Fitting a nanobody to a carrier domain

A serine at the start of a helix marks this site on a carrier domain-containing protein from Caulobacteraceae. All structures here are models, and every effect on binding is a prediction drawn from them.

Target: MIAEQRRAACDPRIDGIVQGLLAKRGRPAVTDLDQDLNEAGLTSVDMVNLMLAVEGEFDIEIPAALMKPEHFRTLRAIEALVAKVTAA

Starting nanobody: QVQLQESGGGLVQAGGSLRLSCAASGRIGEIFYMGWYRQAPGKERELVATIIIFGLIEYADSVRGRFTIARDNAKNTVYLQMNSLNPEDTAVYYCNALARGSSPSSHPLYWGQGTQVTVSS

The two are predicted to dock like this:
């Protein structure tokens, strides 16, 4: 049998924050780590709330130099940002 | 903490323009976004325009192309230029700001007292 293609696991804390914001907007869940979250229905204000929720969930303070929309555009980008901030 | 003061409201004829200002004062740390909301009698408060820390701007569909939000960082002031006003724009306009509070995990939302805009036909 052809090997099953598995999507990369998303950290459940990040997934929960994003799905919660989407649900507040009446939008379907996102499972593709590369789906643009703005196209999925999150507003720019949601992007701010997402950033702040990530700070709270991971007990981190995101440096102002990393407060850029590219870091919050997809689930993959958010995971990479969190990994970068927590490794520092 | 942050205090917000709106100004620039008033009575204007349909087709006219107004420029609203919202000045933030007090201990101004990181402001994650500033925005304008409006509330007409008997209606819920609705978003008009926001500008966030990333520099992104959003408008309600009903005002897109007619209203412009801008921020003057030197004055900690956000503006709403309202052109081509119609009577349906009549409302109390409120400024808000989401800012980092006294602790890193605190980000209170501040509201101004509102300014009345009345558009007569």
């Amino acid at each position: 049998m052809i090997a099953e293609q598995r999507r990369a696991a998303c950290d459940p804390r990040i997934d929960g924050i994003v799905q919660g914001l989407l649900a507040k907007r009446g939008r379907p869940a996102v499972t593709d780590l590369d789906q643009d979250l703005n196209e999925a229905g999150l507003t720019s204000v949601d992007m701010v709330n997402l950033m702040l929720a990530v700070e709270g969930e991971f007990d981190i303070e995101i440096p102002a130099a990393l407060m850029k929309p590219e870091h919050f555009r997809t689930l993959r980008a958010i995971e990479a940002l969190v990994a970068k901030v927590t490794a520092a | 903490q942050v205090q917000l003061q709106e100004s620039g409201g008033g009575l204007v004829q349909a087709g006219g323009s107004l420029r609203l200002s919202c000045a933030a004062s007090g201990r101004i740390g990181e402001i994650f976004y500033m925005g304008w909301y409006r509330q007409a009698p008997g209606k819920e408060r609705e978003l008009v325009a926001t500008i966030i820390i990333f520099g992104l701007i959003e408008y309600a569909d009903s005002v897109r192309g007619r209203f412009t939000i801008a921020r003057d960082n030197a004055k900690n002031t956000v503006y709403l230029q309202m052109n081509s006003l119609n009577p349906e724009d009549t409302a109390v306009y409120y400024c808000n700001a989401l800012a980092r509070g006294s602790s890193p995990s605190s980000h209170p939302l501040y509201w101004g007292q509102g300014t009345q805009v009345t558009v007569s036909s």

Residues are numbered sequentially along each chain, not by an antibody scheme. Mutations are always in the nanobody, and target residues are identified as such. Each candidate is built on, and compared with, the best design so far, called the template.

1. What does Gly29Lys/Phe54Leu do, when Gly29 has no steady contact and Phe54, in CDR2, lies against target Met47, Met51, Met67, Lys68, Pro69 and Phe72? Predicted affinity rises, and this becomes the template. Leu54 keeps all but the first two contacts, Ile53 gains target Met67, and Lys29 finds no partner. Leucine may suit this mostly nonpolar patch, though neither mutation is tested alone.

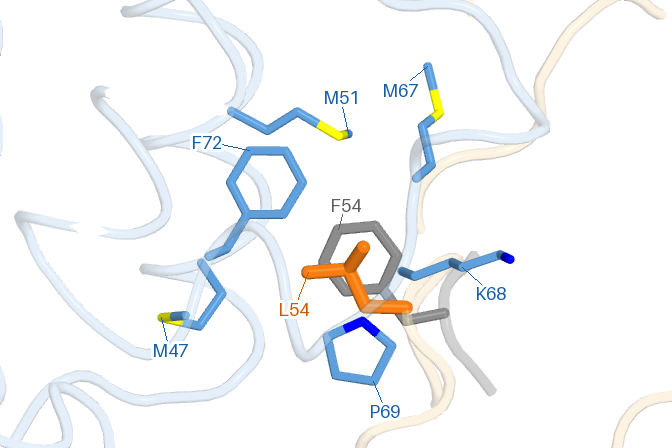
Phe54Leu near target Met67, Lys68, Pro69 and Phe72, with the old side chain gray, the new one orange and target residues blue. Only one of the repeated predictions is pictured each time, with dashes for its possible hydrogen bonds; the description keeps to bonds found in a majority of the models.

2. How does Phe32Trp/Ile52Phe fare, given that Phe32 in CDR1 covers target Val48, Met51 and Leu52, and Ile52 in CDR2 meets target Ser44 and Val48? Predicted affinity falls sharply, and no reliable complex emerges. Two larger side chains may crowd the same helix.

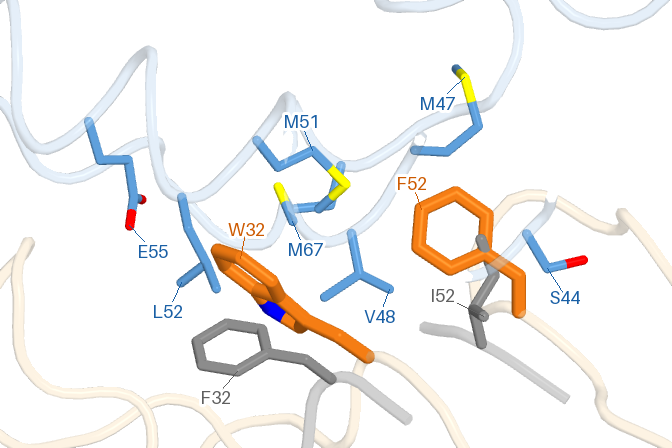
Phe32Trp/Ile52Phe beside target Ser44, Val48, Met51 and Leu52.

3. What follows from Ile53Met/Leu56Val, where Ile53 rests on target Met67 and Leu56 grazes target Ser44? There is a large fall in predicted affinity, with the nanobody's placement uncertain. Both positions stay hydrophobic, so shape may matter, but no contacts are available to explain it.

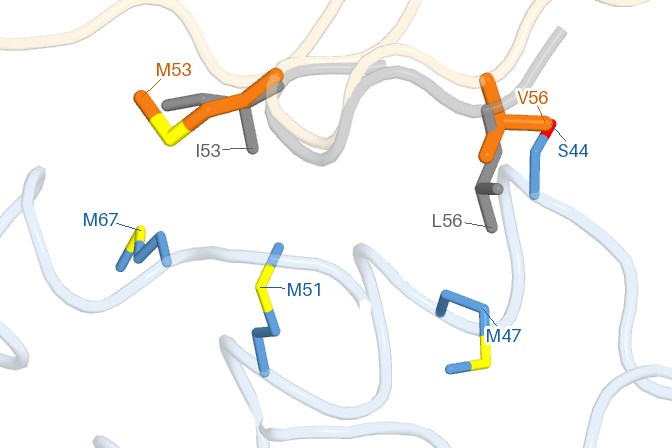
Ile53Met/Leu56Val near target Ser44 and Met67.

4. What about Glu30Leu/Glu58Met, when Glu30 sits near the like charge of target Glu61, and Glu58 touches target Thr43 and hydrogen-bonds to the target's Ser44 backbone? Predicted affinity holds about level, and the template stays. Leu30 reaches target Ala64, while Met58 only brushes target Ser44. Relieved repulsion may offset the lost hydrogen bond.

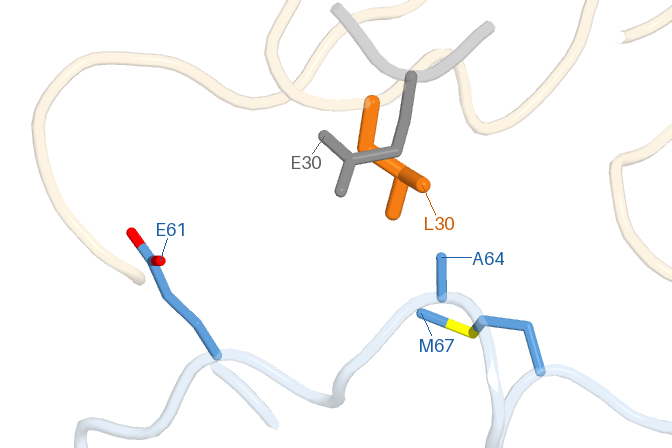
Glu30Leu beside target Glu61, Ala64 and Met67.

5. Where does Leu54Tyr/Leu56Phe lead, with Leu54 against target Met67, Lys68, Pro69 and Phe72, and Leu56 skimming target Ser44? Predicted affinity falls steeply. Tyr54 touches only target Met51 and Pro69, Phe56 leans on target Ser44, and Phe32 loses target Val48 and Met51. The added bulk seems to shift the nanobody on its hydrophobic footing.

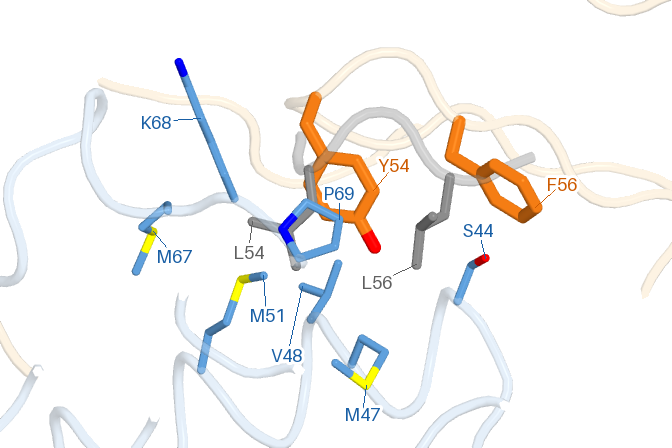
Leu54Tyr/Leu56Phe near target Ser44, Met51 and Pro69.

6. What comes of Ile52Lys/Arg100Leu, when Ile52 contacts target Ser44 and Val48, and Arg100 in CDR3 forms salt bridges with target Glu55 and Glu61? The model cannot settle on a complex, and predicted affinity falls heavily. Putting a charge against valine could be costly, as could removing the salt bridges.

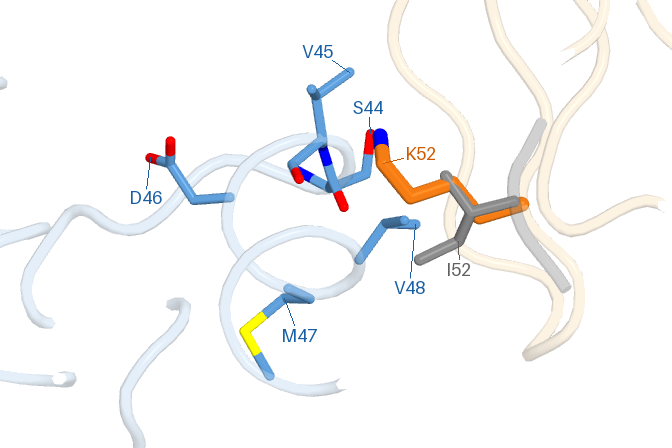
Ile52Lys laid onto the template's pose, near target Ser44, Val45 and Val48.

7. How does Leu56Ser/Ala99Val compare, given Leu56's slight touch on target Ser44 and Ala99's lack of a steady partner? Predicted affinity is essentially unchanged, so neither mutation is kept. Ser56 hydrogen-bonds to target Ser44, Val99 makes no lasting contact, and Arg100 loses its bridge to target Glu61. Gain and loss may cancel.

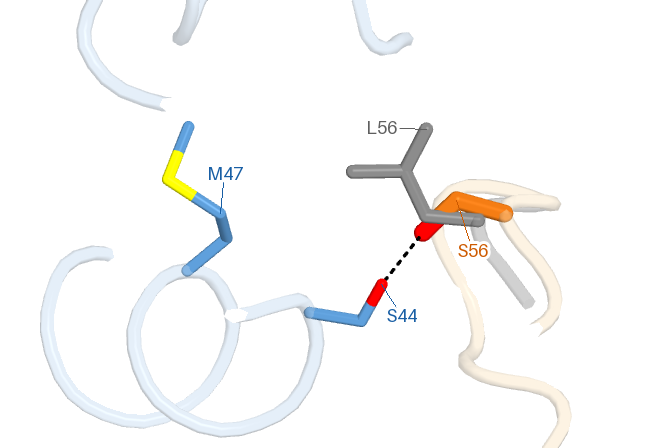
Leu56Ser beside target Ser44 and Met47.

8. What happens with Thr50Trp/Leu56His, where Thr50 has no steady contact in the template and Leu56 hardly reaches target Ser44? Predicted affinity falls a long way, leaving no dependable binding position. Thr50 touched target Val45 in the starting design, so tryptophan may lack room there.

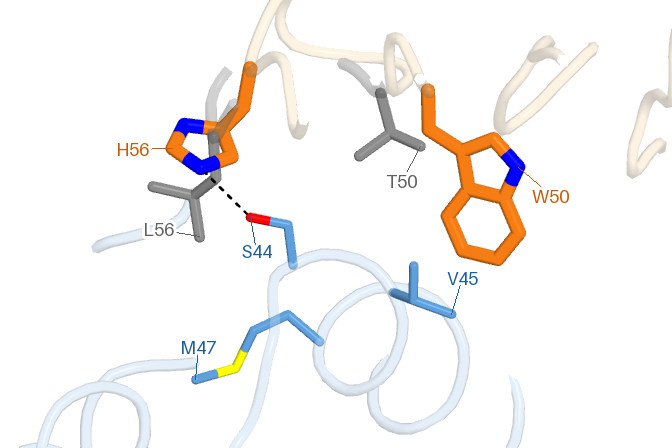
Thr50Trp/Leu56His near target Ser44, Val45 and Met47.

9. What is the effect of Glu58Leu/Arg100Thr, when Glu58 holds target Thr43 and Ser44, and Arg100 pairs with target Glu55 and Glu61? A steep fall in predicted affinity follows, with no trustworthy complex. Since candidate 4 tolerates losing Glu58, suspicion leans toward the missing arginine.

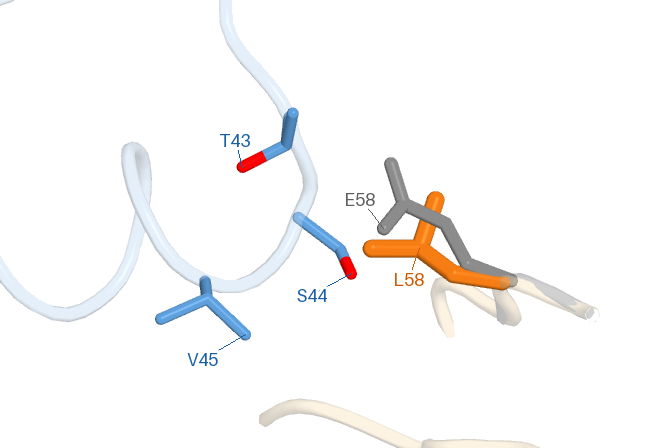
Glu58Leu laid onto the template's pose, beside target Thr43, Ser44 and Val45.

10. How does Phe32Leu/Ile52His turn out, with Phe32 on target Val48, Met51 and Leu52, and Ile52 on target Ser44 and Val48? Predicted affinity falls drastically, and the docking is unresolved. A smaller side chain at 32 and a more polar one at 52 probably cover the nonpolar helix poorly.

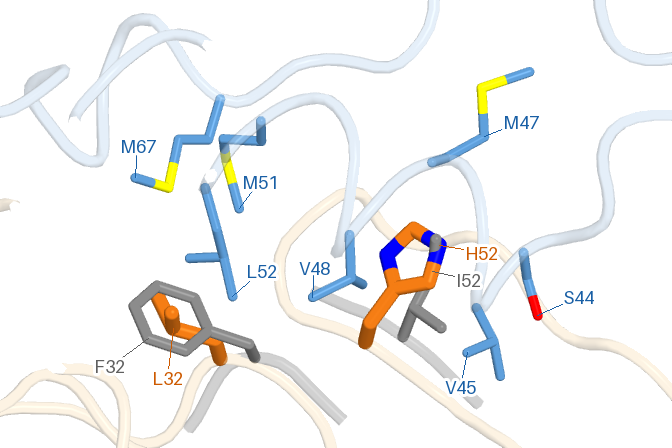
Phe32Leu/Ile52His near target Ser44, Val48, Met51 and Leu52.

11. What does Phe32Arg/Glu58Ile bring, when Phe32 spans target Val48, Met51 and Leu52, and Glu58 meets target Thr43 and Ser44? Predicted affinity falls far below the template's, without a convincing complex. Arginine's charge is a likely mismatch for those hydrophobic residues, though Ile58 may contribute.

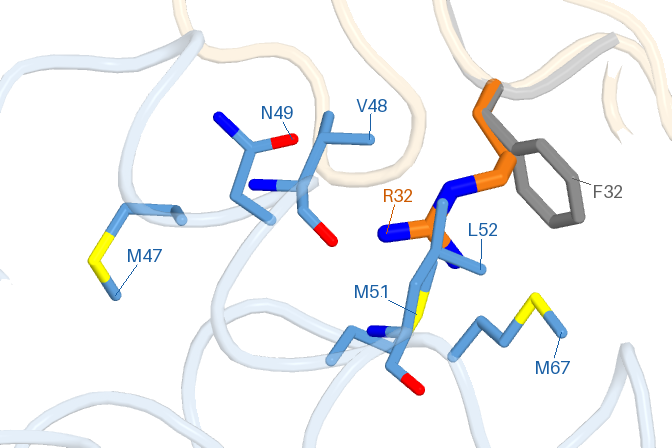
Phe32Arg laid onto the template's pose, near target Val48, Met51 and Leu52.

12. And Tyr33Leu/Ser103Asn, where Tyr33 in CDR1 touches target Val45 and Ser103 in CDR3 has no steady partner? Predicted affinity rises, and both mutations enter the template. Leu33 still meets target Val45, and Asn103 stays free. Leucine may fit the valine more neatly, but the contacts do not explain the gain.

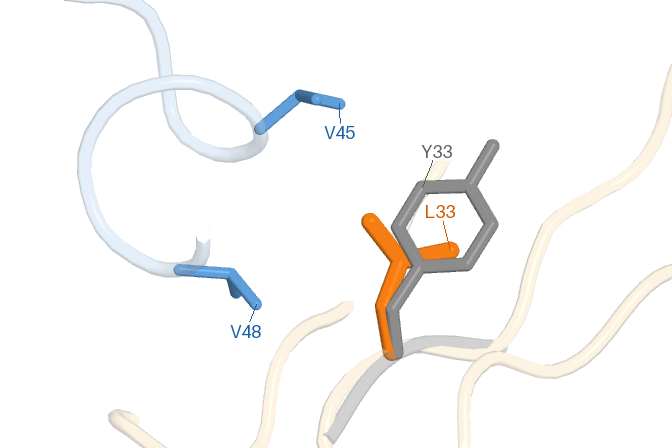
Tyr33Leu beside target Val45 and Val48.

13. What results from Phe32His/Leu56Gln, with Phe32 now on target Val48, Met51, Leu52 and Met67, and Leu56 brushing target Ser44 and Met47? Predicted affinity falls sharply. His32 only grazes the four residues, while Gln56 contacts target Ser44 and hydrogen-bonds to target Asn38. That bond apparently cannot repay the weakened hydrophobic packing.

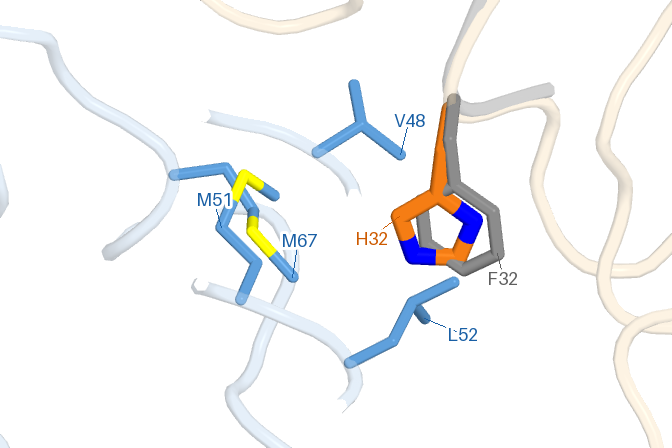
Phe32His against target Val48, Met51, Leu52 and Met67.

14. How does Phe32Pro/Pro104Leu do, when Phe32 covers those same four target residues and Pro104 just reaches target Glu61? The fall in predicted affinity is large. Pro32 retains only target Val48, and Leu104 settles against target Glu61. Proline probably leaves much of the patch uncovered and may reshape CDR1.

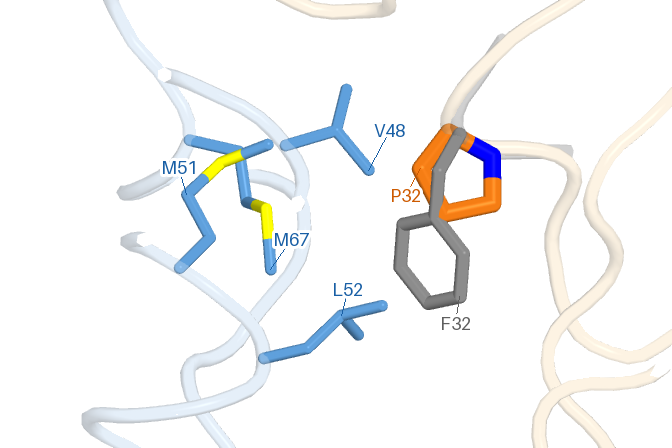
Phe32Pro near target Val48, Met51, Leu52 and Met67.

15. What does Glu30Ile/Ile52Thr change, with Glu30 near target Glu61 and Ile52 on target Ser44 and Val48? Predicted affinity falls, though not drastically. Ile30 gains target Ala64 and Met67, and Thr52 keeps both partners, but Phe32 loses target Met51. Threonine may preserve isoleucine's branched shape while offering too little nonpolar surface.

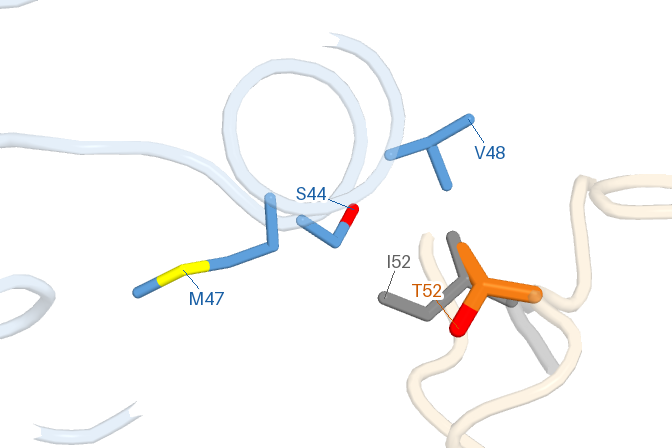
Ile52Thr beside target Ser44, Met47 and Val48.

16. Where does Leu56Ser/Ser105Arg land, when Leu56 lightly touches target Ser44 and Met47, and Ser105 in CDR3 has no steady contact? Predicted affinity rises, making this the template. Ser56 hydrogen-bonds to target Ser44, and Arg105 forms a salt bridge with target Asp59. Because Ser56 brings no net gain in candidate 7, the arginine is the likelier cause, although it is never tested alone.

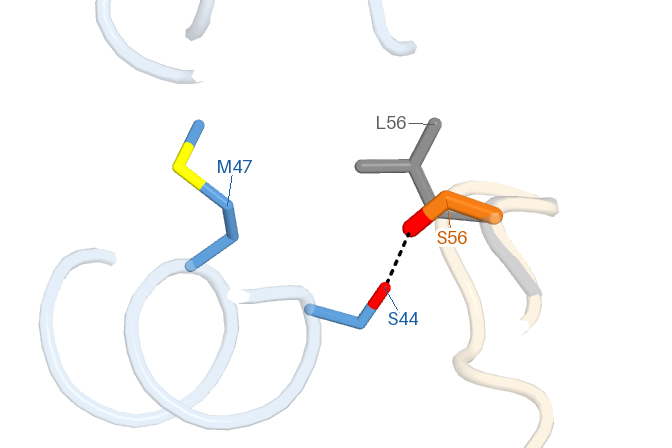
Leu56Ser near target Ser44 and Met47.

Candidate 16 is the best overall, with a confidently modeled interface and predicted affinity far above the start. It carries Gly29Lys/Tyr33Leu/Phe54Leu/Leu56Ser/Ser103Asn/Ser105Arg.

Final nanobody: QVQLQESGGGLVQAGGSLRLSCAASGRIKEIFLMGWYRQAPGKERELVATIIILGSIEYADSVRGRFTIARDNAKNTVYLQMNSLNPEDTAVYYCNALARGSNPRSHPLYWGQGTQVTVSS

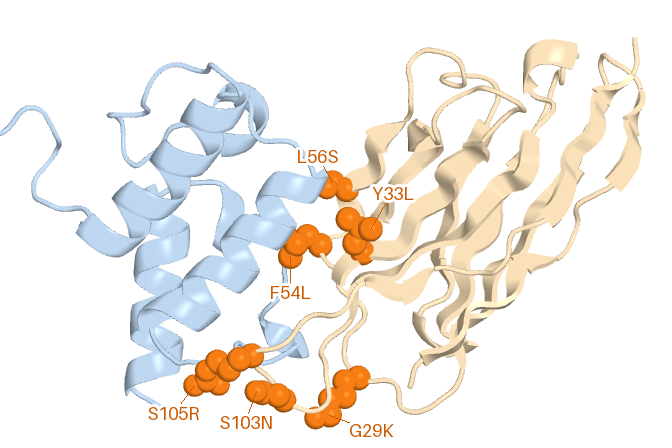
The final complex, with the target pale blue, the nanobody pale orange and side chains that differ from the start as orange spheres.

What does this target want from a binder? The predictions favor a closely fitted hydrophobic center: Phe32 over target Val48, Leu52 and Met67, Ile52 against target Val48, Ile53 on target Met51 and Met67, and leucines at 33 and 54 facing target Val45 and the patch around target Phe72. At the edges they favor polar partners, with Ser56 and Glu58 bonding to target Ser44, and Arg100 and Arg105 meeting the target's acidic Glu55, Glu61 and Asp59.

Mutations come in pairs here, so individual blame is uncertain. Still, every candidate that replaces Phe32, Ile52 or Arg100 loses predicted affinity, as do those adding rings at 50 or 56. The models argue against putting charge or extra bulk into the center, and against giving up its packing for a contact at the rim.